# Substitutions in a minibinder for an archaeal ubiquitin-like domain

An exposed phenylalanine marks this site on the ubiquitin-like domain-containing protein of a Nitrososphaeria archaeon. It sits on a strand, with an arginine-rich loop nearby and a tail of glycines and valines beyond it.

Target sequence: MGCPWFLVLSTELRVVVVPLVGRPRRIVVETDPRAPVSSLKEAVCRLLNLPVESFRLAFRGRVLSDSASLEEEGVREGESYYLFPGVVGG

Starting binder, 88 residues: SRERRRDRRILRQLILIFRLALNHRRWFEEEELSREELEEYFRIFRFMREFMANLARESNSPFIRRLYRLIDRILEEIIREVEEALNQ

The binder's first helix lay along the target's Pro85 to Gly90, while its second covered Leu20, Pro24 and Phe84. Every structure and effect on binding here came from computation, not experiment. Each step altered the template, meaning the best design up to that point.

## Step 1: tyrosine 41 to glutamate

In silico, changing tyrosine 41 to glutamate improved affinity over the starting design. Both side chains rested on the target's Pro24 from the second helix. The binder's Glu32 gained a backbone hydrogen bond to the target's Arg23, and Glu37 gained packing on that loop. An acid plausibly suited the arginine-rich surroundings. This variant became the template.

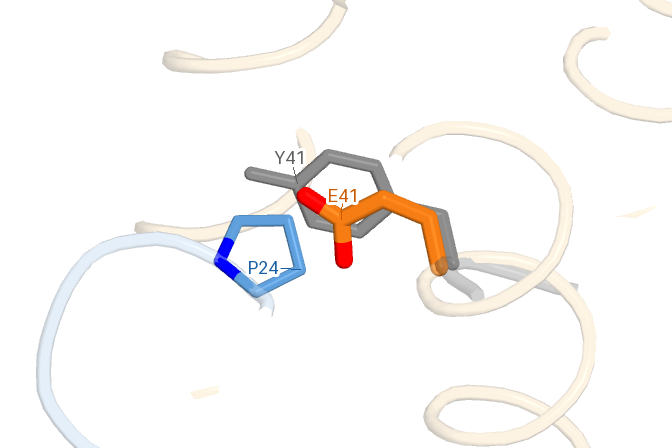
Tyrosine 41 to glutamate beside Pro24, with the old side chain gray, the new one orange and target residues blue. Throughout, dashed lines are the polar contacts of just the one model drawn; the description keeps to bonds found in a majority of the models.

## Step 2: arginine 5 to methionine, phenylalanine 47 to leucine

Consider arginine 5 to methionine with phenylalanine 47 to leucine: predicted affinity fell sharply. The binder's Arg5 had no lasting contact, whereas Phe47 had nestled among the target's Leu20, Ala58, Tyr82 and Phe84. The variant could not be placed reliably. Leucine may have underfilled that hydrophobic patch, though neither substitution was tested alone.

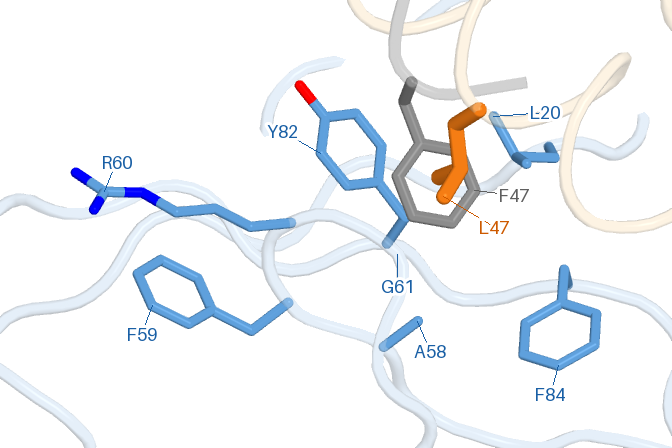
Phenylalanine 47 to leucine among the target's Leu20, Ala58, Tyr82 and Phe84.

## Step 3: glutamate 40 to arginine

For this binder, glutamate 40 to arginine hindered predicted binding. Arginine still lay against the target's Val18, Pro24 and Arg26, but the salt bridge to Arg26 disappeared, as did the one from the binder's Glu37 to the target's Arg23. Repulsion from the basic loop was a likely cause.

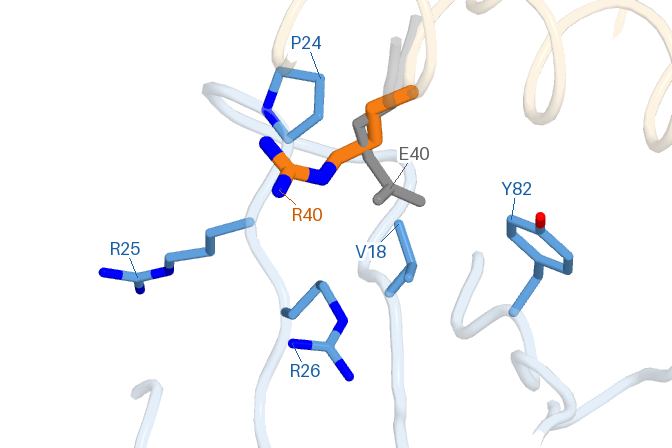
Glutamate 40 to arginine near the target's Val18, Pro24 and Arg26.

## Step 4: phenylalanine 51 to glutamine

Phenylalanine 51 to glutamine was predicted to be highly detrimental to binding. The ring, on the second helix, had covered the target's Gly61, Val63 and Phe84, and without it no dependable pose emerged. A polar amide was probably a poor cover for this nonpolar surface.

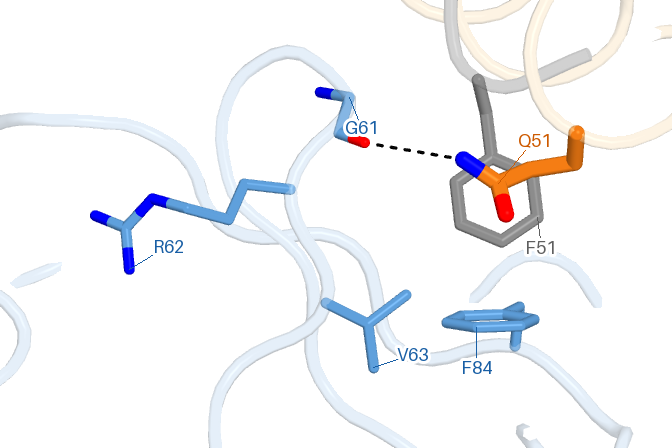
Phenylalanine 51 to glutamine by the target's Gly61, Val63 and Phe84.

## Step 5: glutamine 13 to leucine

When glutamine 13 to leucine was introduced, the computed verdict was impaired binding. From the first helix, glutamine had hydrogen-bonded to the backbone of the target's Pro85 and Val87. Leucine, unable to make such bonds, only grazed the target's Phe84, and the binder's Ile17 and Phe47 lost contact with that ring. The amide seemed to hold the helix in register.

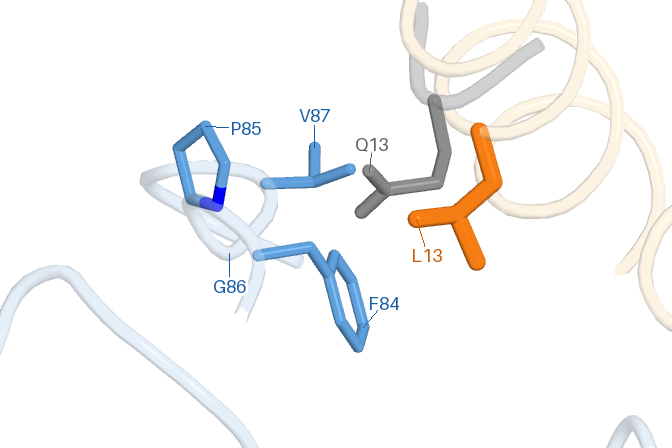
Glutamine 13 to leucine alongside the target's Phe84 to Val87.

## Step 6: arginine 6 to threonine

Where arginine 6 was changed to threonine, modelled affinity was preserved. Neither side chain engaged the target steadily from this early turn of the first helix, so there was little to gain or lose. The template was kept.

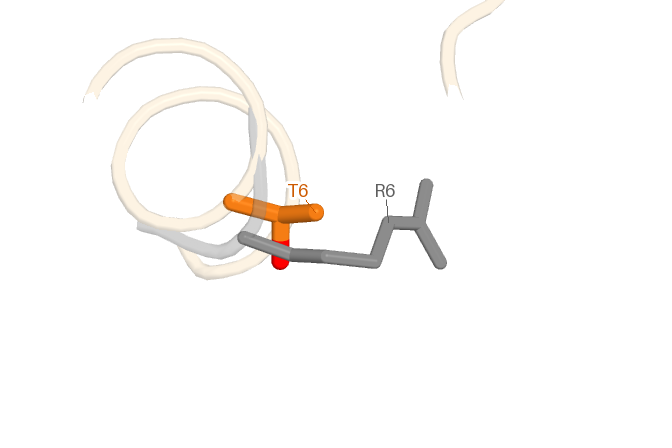
Arginine 6 to threonine, with no target residue near enough to draw.

## Step 7: glutamate 40 to glutamine

In silico, the glutamate 40 to glutamine variant's affinity was on par with the template's. Glutamine kept the packing on the target's Val18, Pro24 and Arg26 but gave up the salt bridge. Read with step 3, this suggested that avoiding a positive charge mattered more than supplying a negative one.

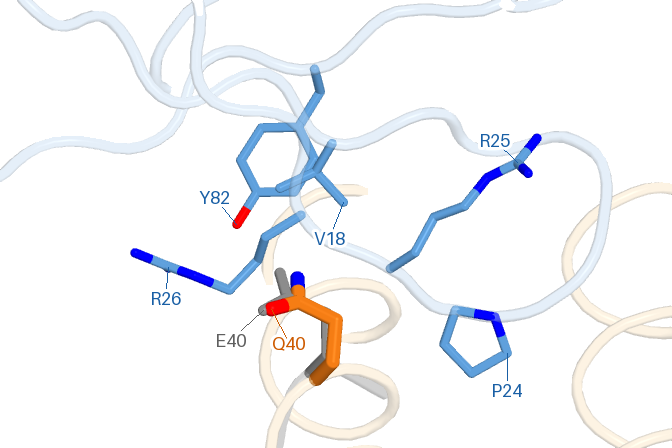
Glutamate 40 to glutamine near the target's Val18, Pro24 and Arg26.

## Step 8: arginine 9 to phenylalanine, glutamate 40 to lysine

Pairing arginine 9 to phenylalanine with glutamate 40 to lysine greatly lowered predicted affinity. The binder's Arg9 had only brushed the target's tail, while Glu40 had paired with the target's Arg26. The new pose was uncertain. Lysine may have been repelled as arginine apparently was, but the new phenylalanine could also have contributed.

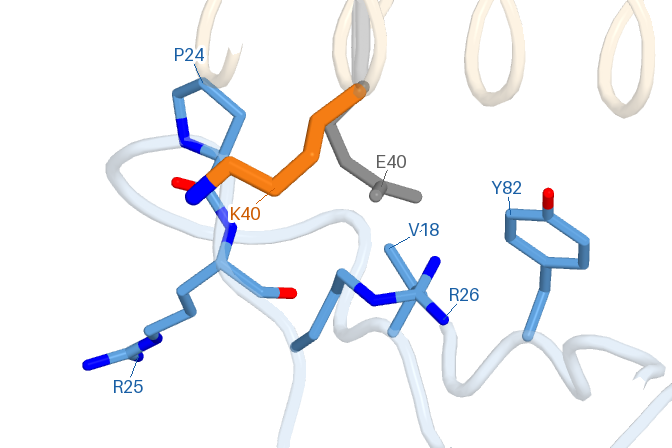
Glutamate 40 to lysine, overlaid on the earlier pose, near the target's Val18, Pro24 and Arg26.

## Step 9: phenylalanine 47 to tyrosine, phenylalanine 51 to lysine

Phenylalanine 47 to tyrosine together with phenylalanine 51 to lysine severely hindered modelled binding. Both original rings had pressed on the target's Phe84 and its neighbours, and the variant found no convincing placement. Burying a hydroxyl and a charge there was probably costly, although their shares could not be separated.

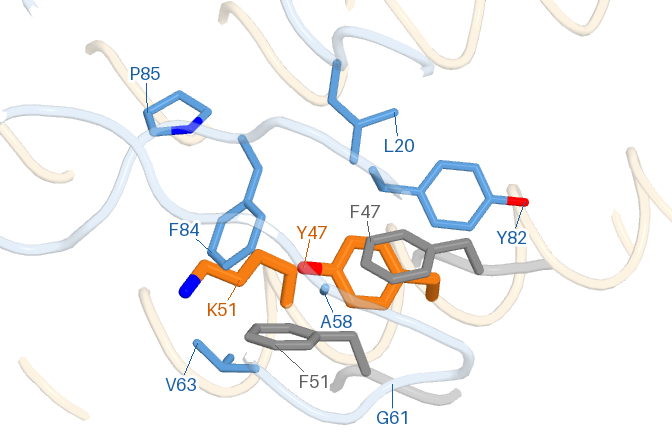
Phenylalanine 47 to tyrosine and phenylalanine 51 to lysine around the target's Leu20, Val63 and Phe84.

## Step 10: leucine 16 to alanine, glutamate 50 to isoleucine

Applied together, leucine 16 to alanine and glutamate 50 to isoleucine were predicted to be very harmful to binding. The binder's Leu16 had leaned on the target's Pro85, and Glu50 on Arg60; neither replacement kept a steady contact. The binder's Gln13 also lost its bonds to the target's backbone, suggesting that the pair unseated the first helix.

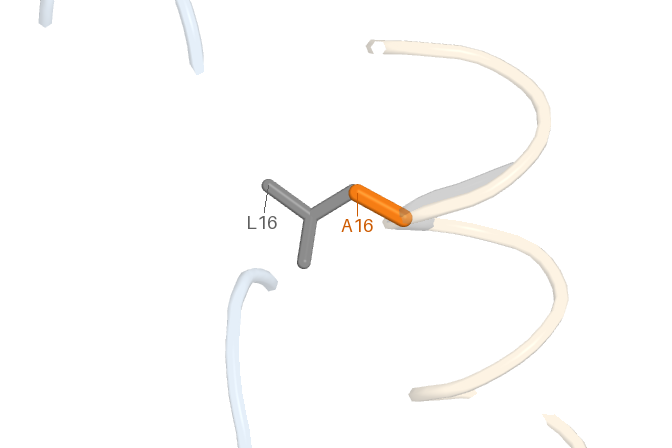
Leucine 16 to alanine, with the old binder overlaid on the new pose and no target residue within drawing range.

## Step 11: arginine 9 to glutamate, glutamine 13 to leucine

With arginine 9 to glutamate and glutamine 13 to leucine, the predicted result was weaker binding. Position 9 traded a glancing contact with the target's tail for one with its Arg56. Leucine again forfeited the backbone hydrogen bonds, which could account for the decline, as in step 5.

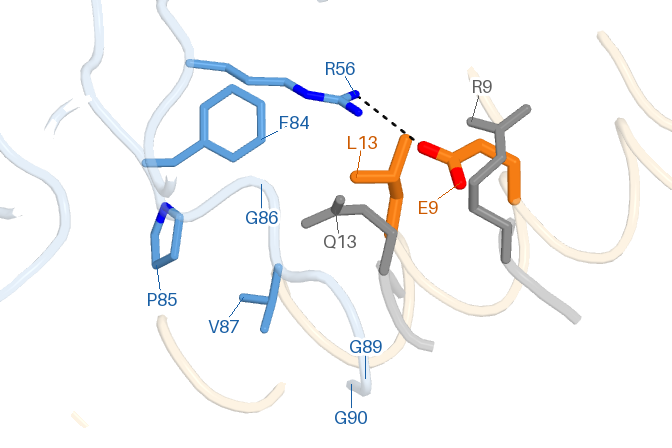
Arginine 9 to glutamate and glutamine 13 to leucine near the target's Arg56, Phe84 and Val87.

## Step 12: arginine 12 to tryptophan, leucine 20 to valine

Where arginine 12 became tryptophan and leucine 20 became valine, computed affinity slipped. Tryptophan retained contact with the target's Val87, and valine touched the target's Leu20 as well as the original partner, Pro85. These contacts did not explain the loss.

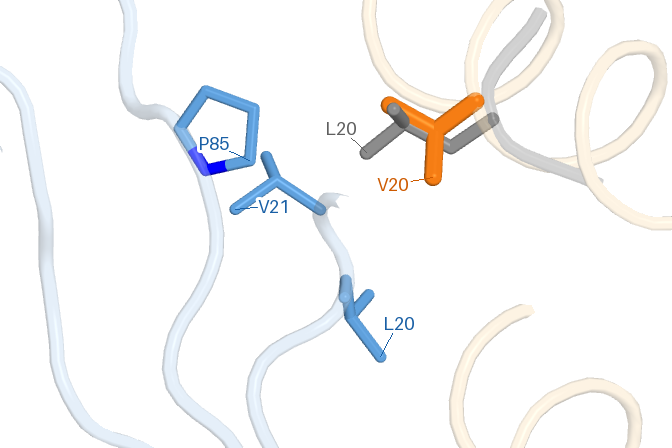
Leucine 20 to valine facing the target's Leu20, Val21 and Pro85.

## Step 13: arginine 5 to isoleucine

In silico, arginine 5 to isoleucine left affinity level with the template's. Neither residue held on to the target. This tolerance made position 47 the likelier source of the loss in step 2.

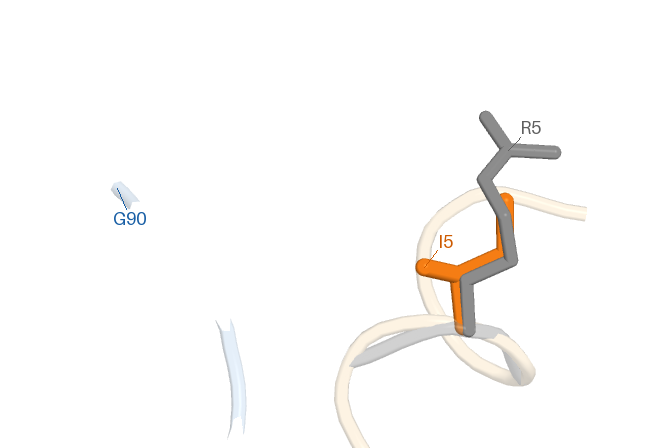
Arginine 5 to isoleucine near the target's Gly90.

## Step 14: arginine 8 to glutamine

Consider arginine 8 to glutamine: predicted affinity was neither raised nor lowered. This first-helix position had no persistent partner before or after. The binder's Arg12 picked up a hydrogen bond to the backbone of the target's Val88, without evident benefit.

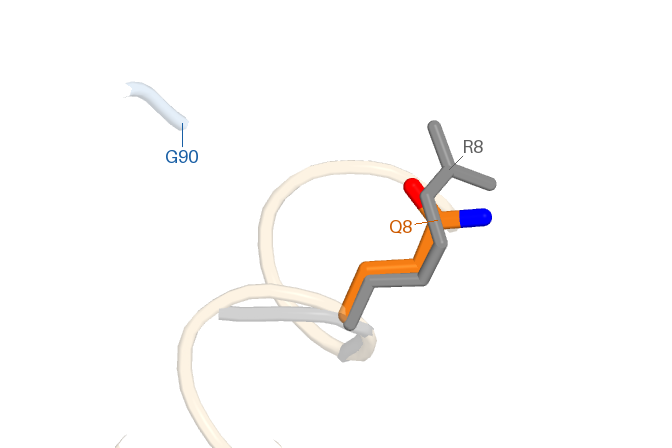
Arginine 8 to glutamine near the target's Gly90.

## Step 15: arginine 12 to leucine, glutamate 32 to proline

For this binder, arginine 12 to leucine with glutamate 32 to proline was neutral for predicted binding. Leucine took over the packing on the target's Val87. Proline, in the loop between the helices, lost the backbone hydrogen bond to the target's Arg23. That bond had also vanished harmlessly in steps 6, 7 and 13. The template stayed unchanged.

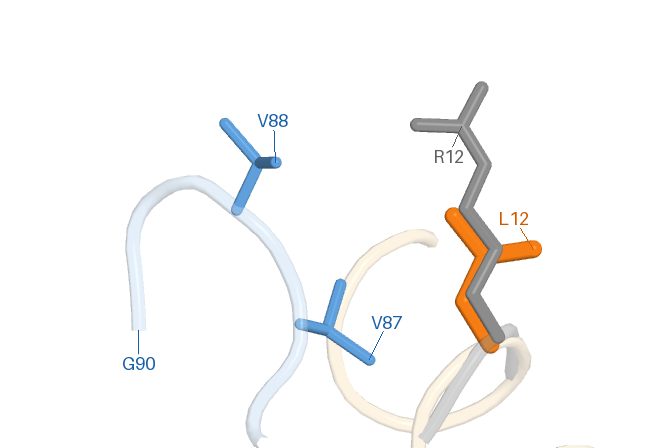
Arginine 12 to leucine beside the target's Val87, Val88 and Gly90.

## Step 16: arginine 8 to isoleucine, glutamate 32 to lysine

Arginine 8 to isoleucine plus glutamate 32 to lysine was predicted to make no real difference to binding. Position 8 remained disengaged, and lysine kept the bond to the target's Arg23. Because that bond used the binder's backbone, the side chain's charge presumably mattered little.

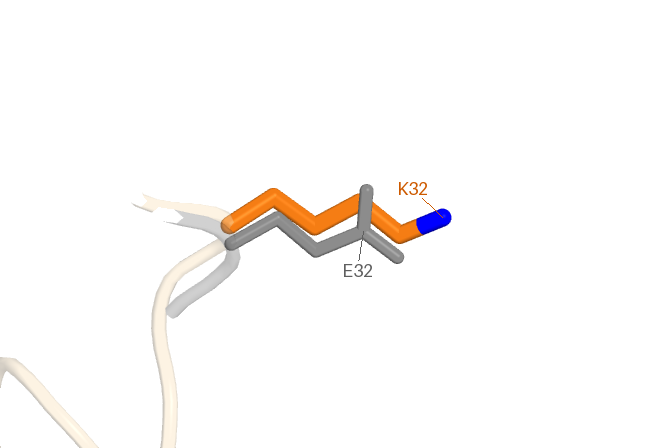
Glutamate 32 to lysine, with no target residue close enough to show.

## Step 17: arginine 12 to leucine, leucine 16 to isoleucine

When arginine 12 to leucine and leucine 16 to isoleucine were introduced, the computed verdict was improved binding. The new side chains kept their target partners, Val87 and Pro85 respectively. The binder's Leu20 shifted from Pro85 to the target's Leu20, and Phe51 regained a contact with the target's Ala58 lost in step 1. The two aliphatic residues may have fitted this nonpolar stretch more snugly, but neither was tested alone. Both entered the template.

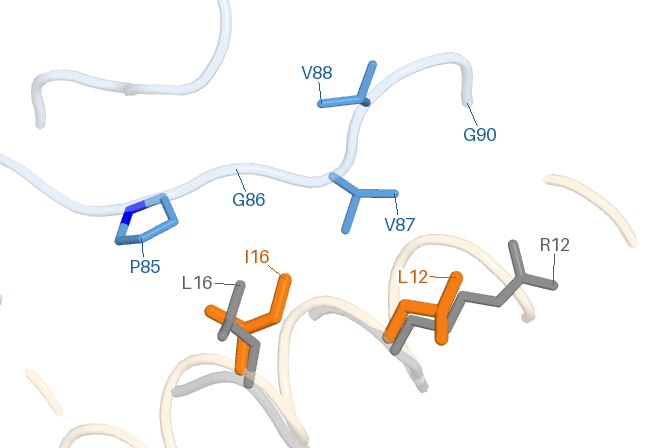
Arginine 12 to leucine and leucine 16 to isoleucine along the target's Pro85 to Val88.

## Step 18: isoleucine 17 to methionine

Where isoleucine 17 was changed to methionine, modelled affinity held steady. Both packed against the target's Phe84, so either hydrophobic shape seemed adequate. The substitution was not carried forward.

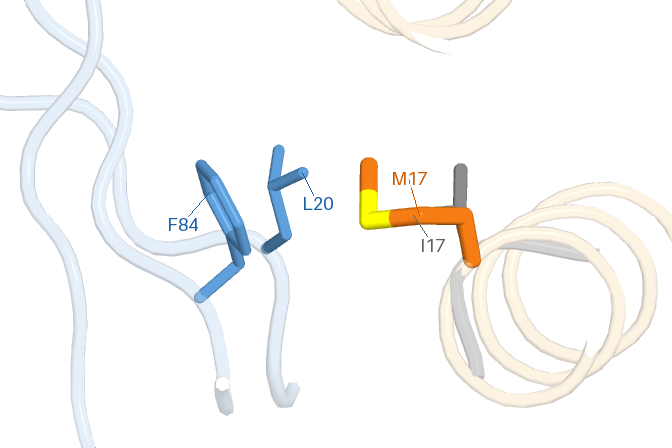
Isoleucine 17 to methionine by the target's Leu20 and Phe84.

## What the predictions favor

The best design came from step 17 and carried tyrosine 41 to glutamate, arginine 12 to leucine and leucine 16 to isoleucine. Its predicted binding was far better than the starting design's, with a confidently modelled interface.

Final binder: SRERRRDRRILLQLIIIFRLALNHRRWFEEEELSREELEEEFRIFRFMREFMANLARESNSPFIRRLYRLIDRILEEIIREVEEALNQ

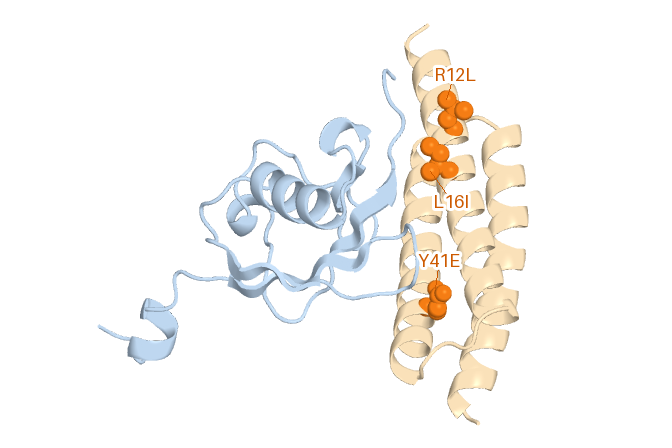
The final complex, with the target pale blue, the binder pale orange and the changed side chains as orange spheres.

The predictions favored phenylalanines at binder positions 47 and 51, covering the hydrophobic surface around the target's Phe84. The evidence was firmest at 51, since 47 was only changed in pairs. Along the target's Pro85 to Val87, they favored glutamine at binder position 13 to bond with the backbone, flanked by leucine at 12, isoleucine at 16 and a hydrophobic residue at 17. Facing the target's arginine-rich loop, they favored glutamate at binder position 41 and glutamate or glutamine at 40. Binder positions 5, 6, 8 and 32 tolerated change.

The computed losses argued against a positive charge at 40, a polar or charged residue at 51, a side chain unable to hydrogen-bond at 13, and giving up the contacts at 16 and 50 together.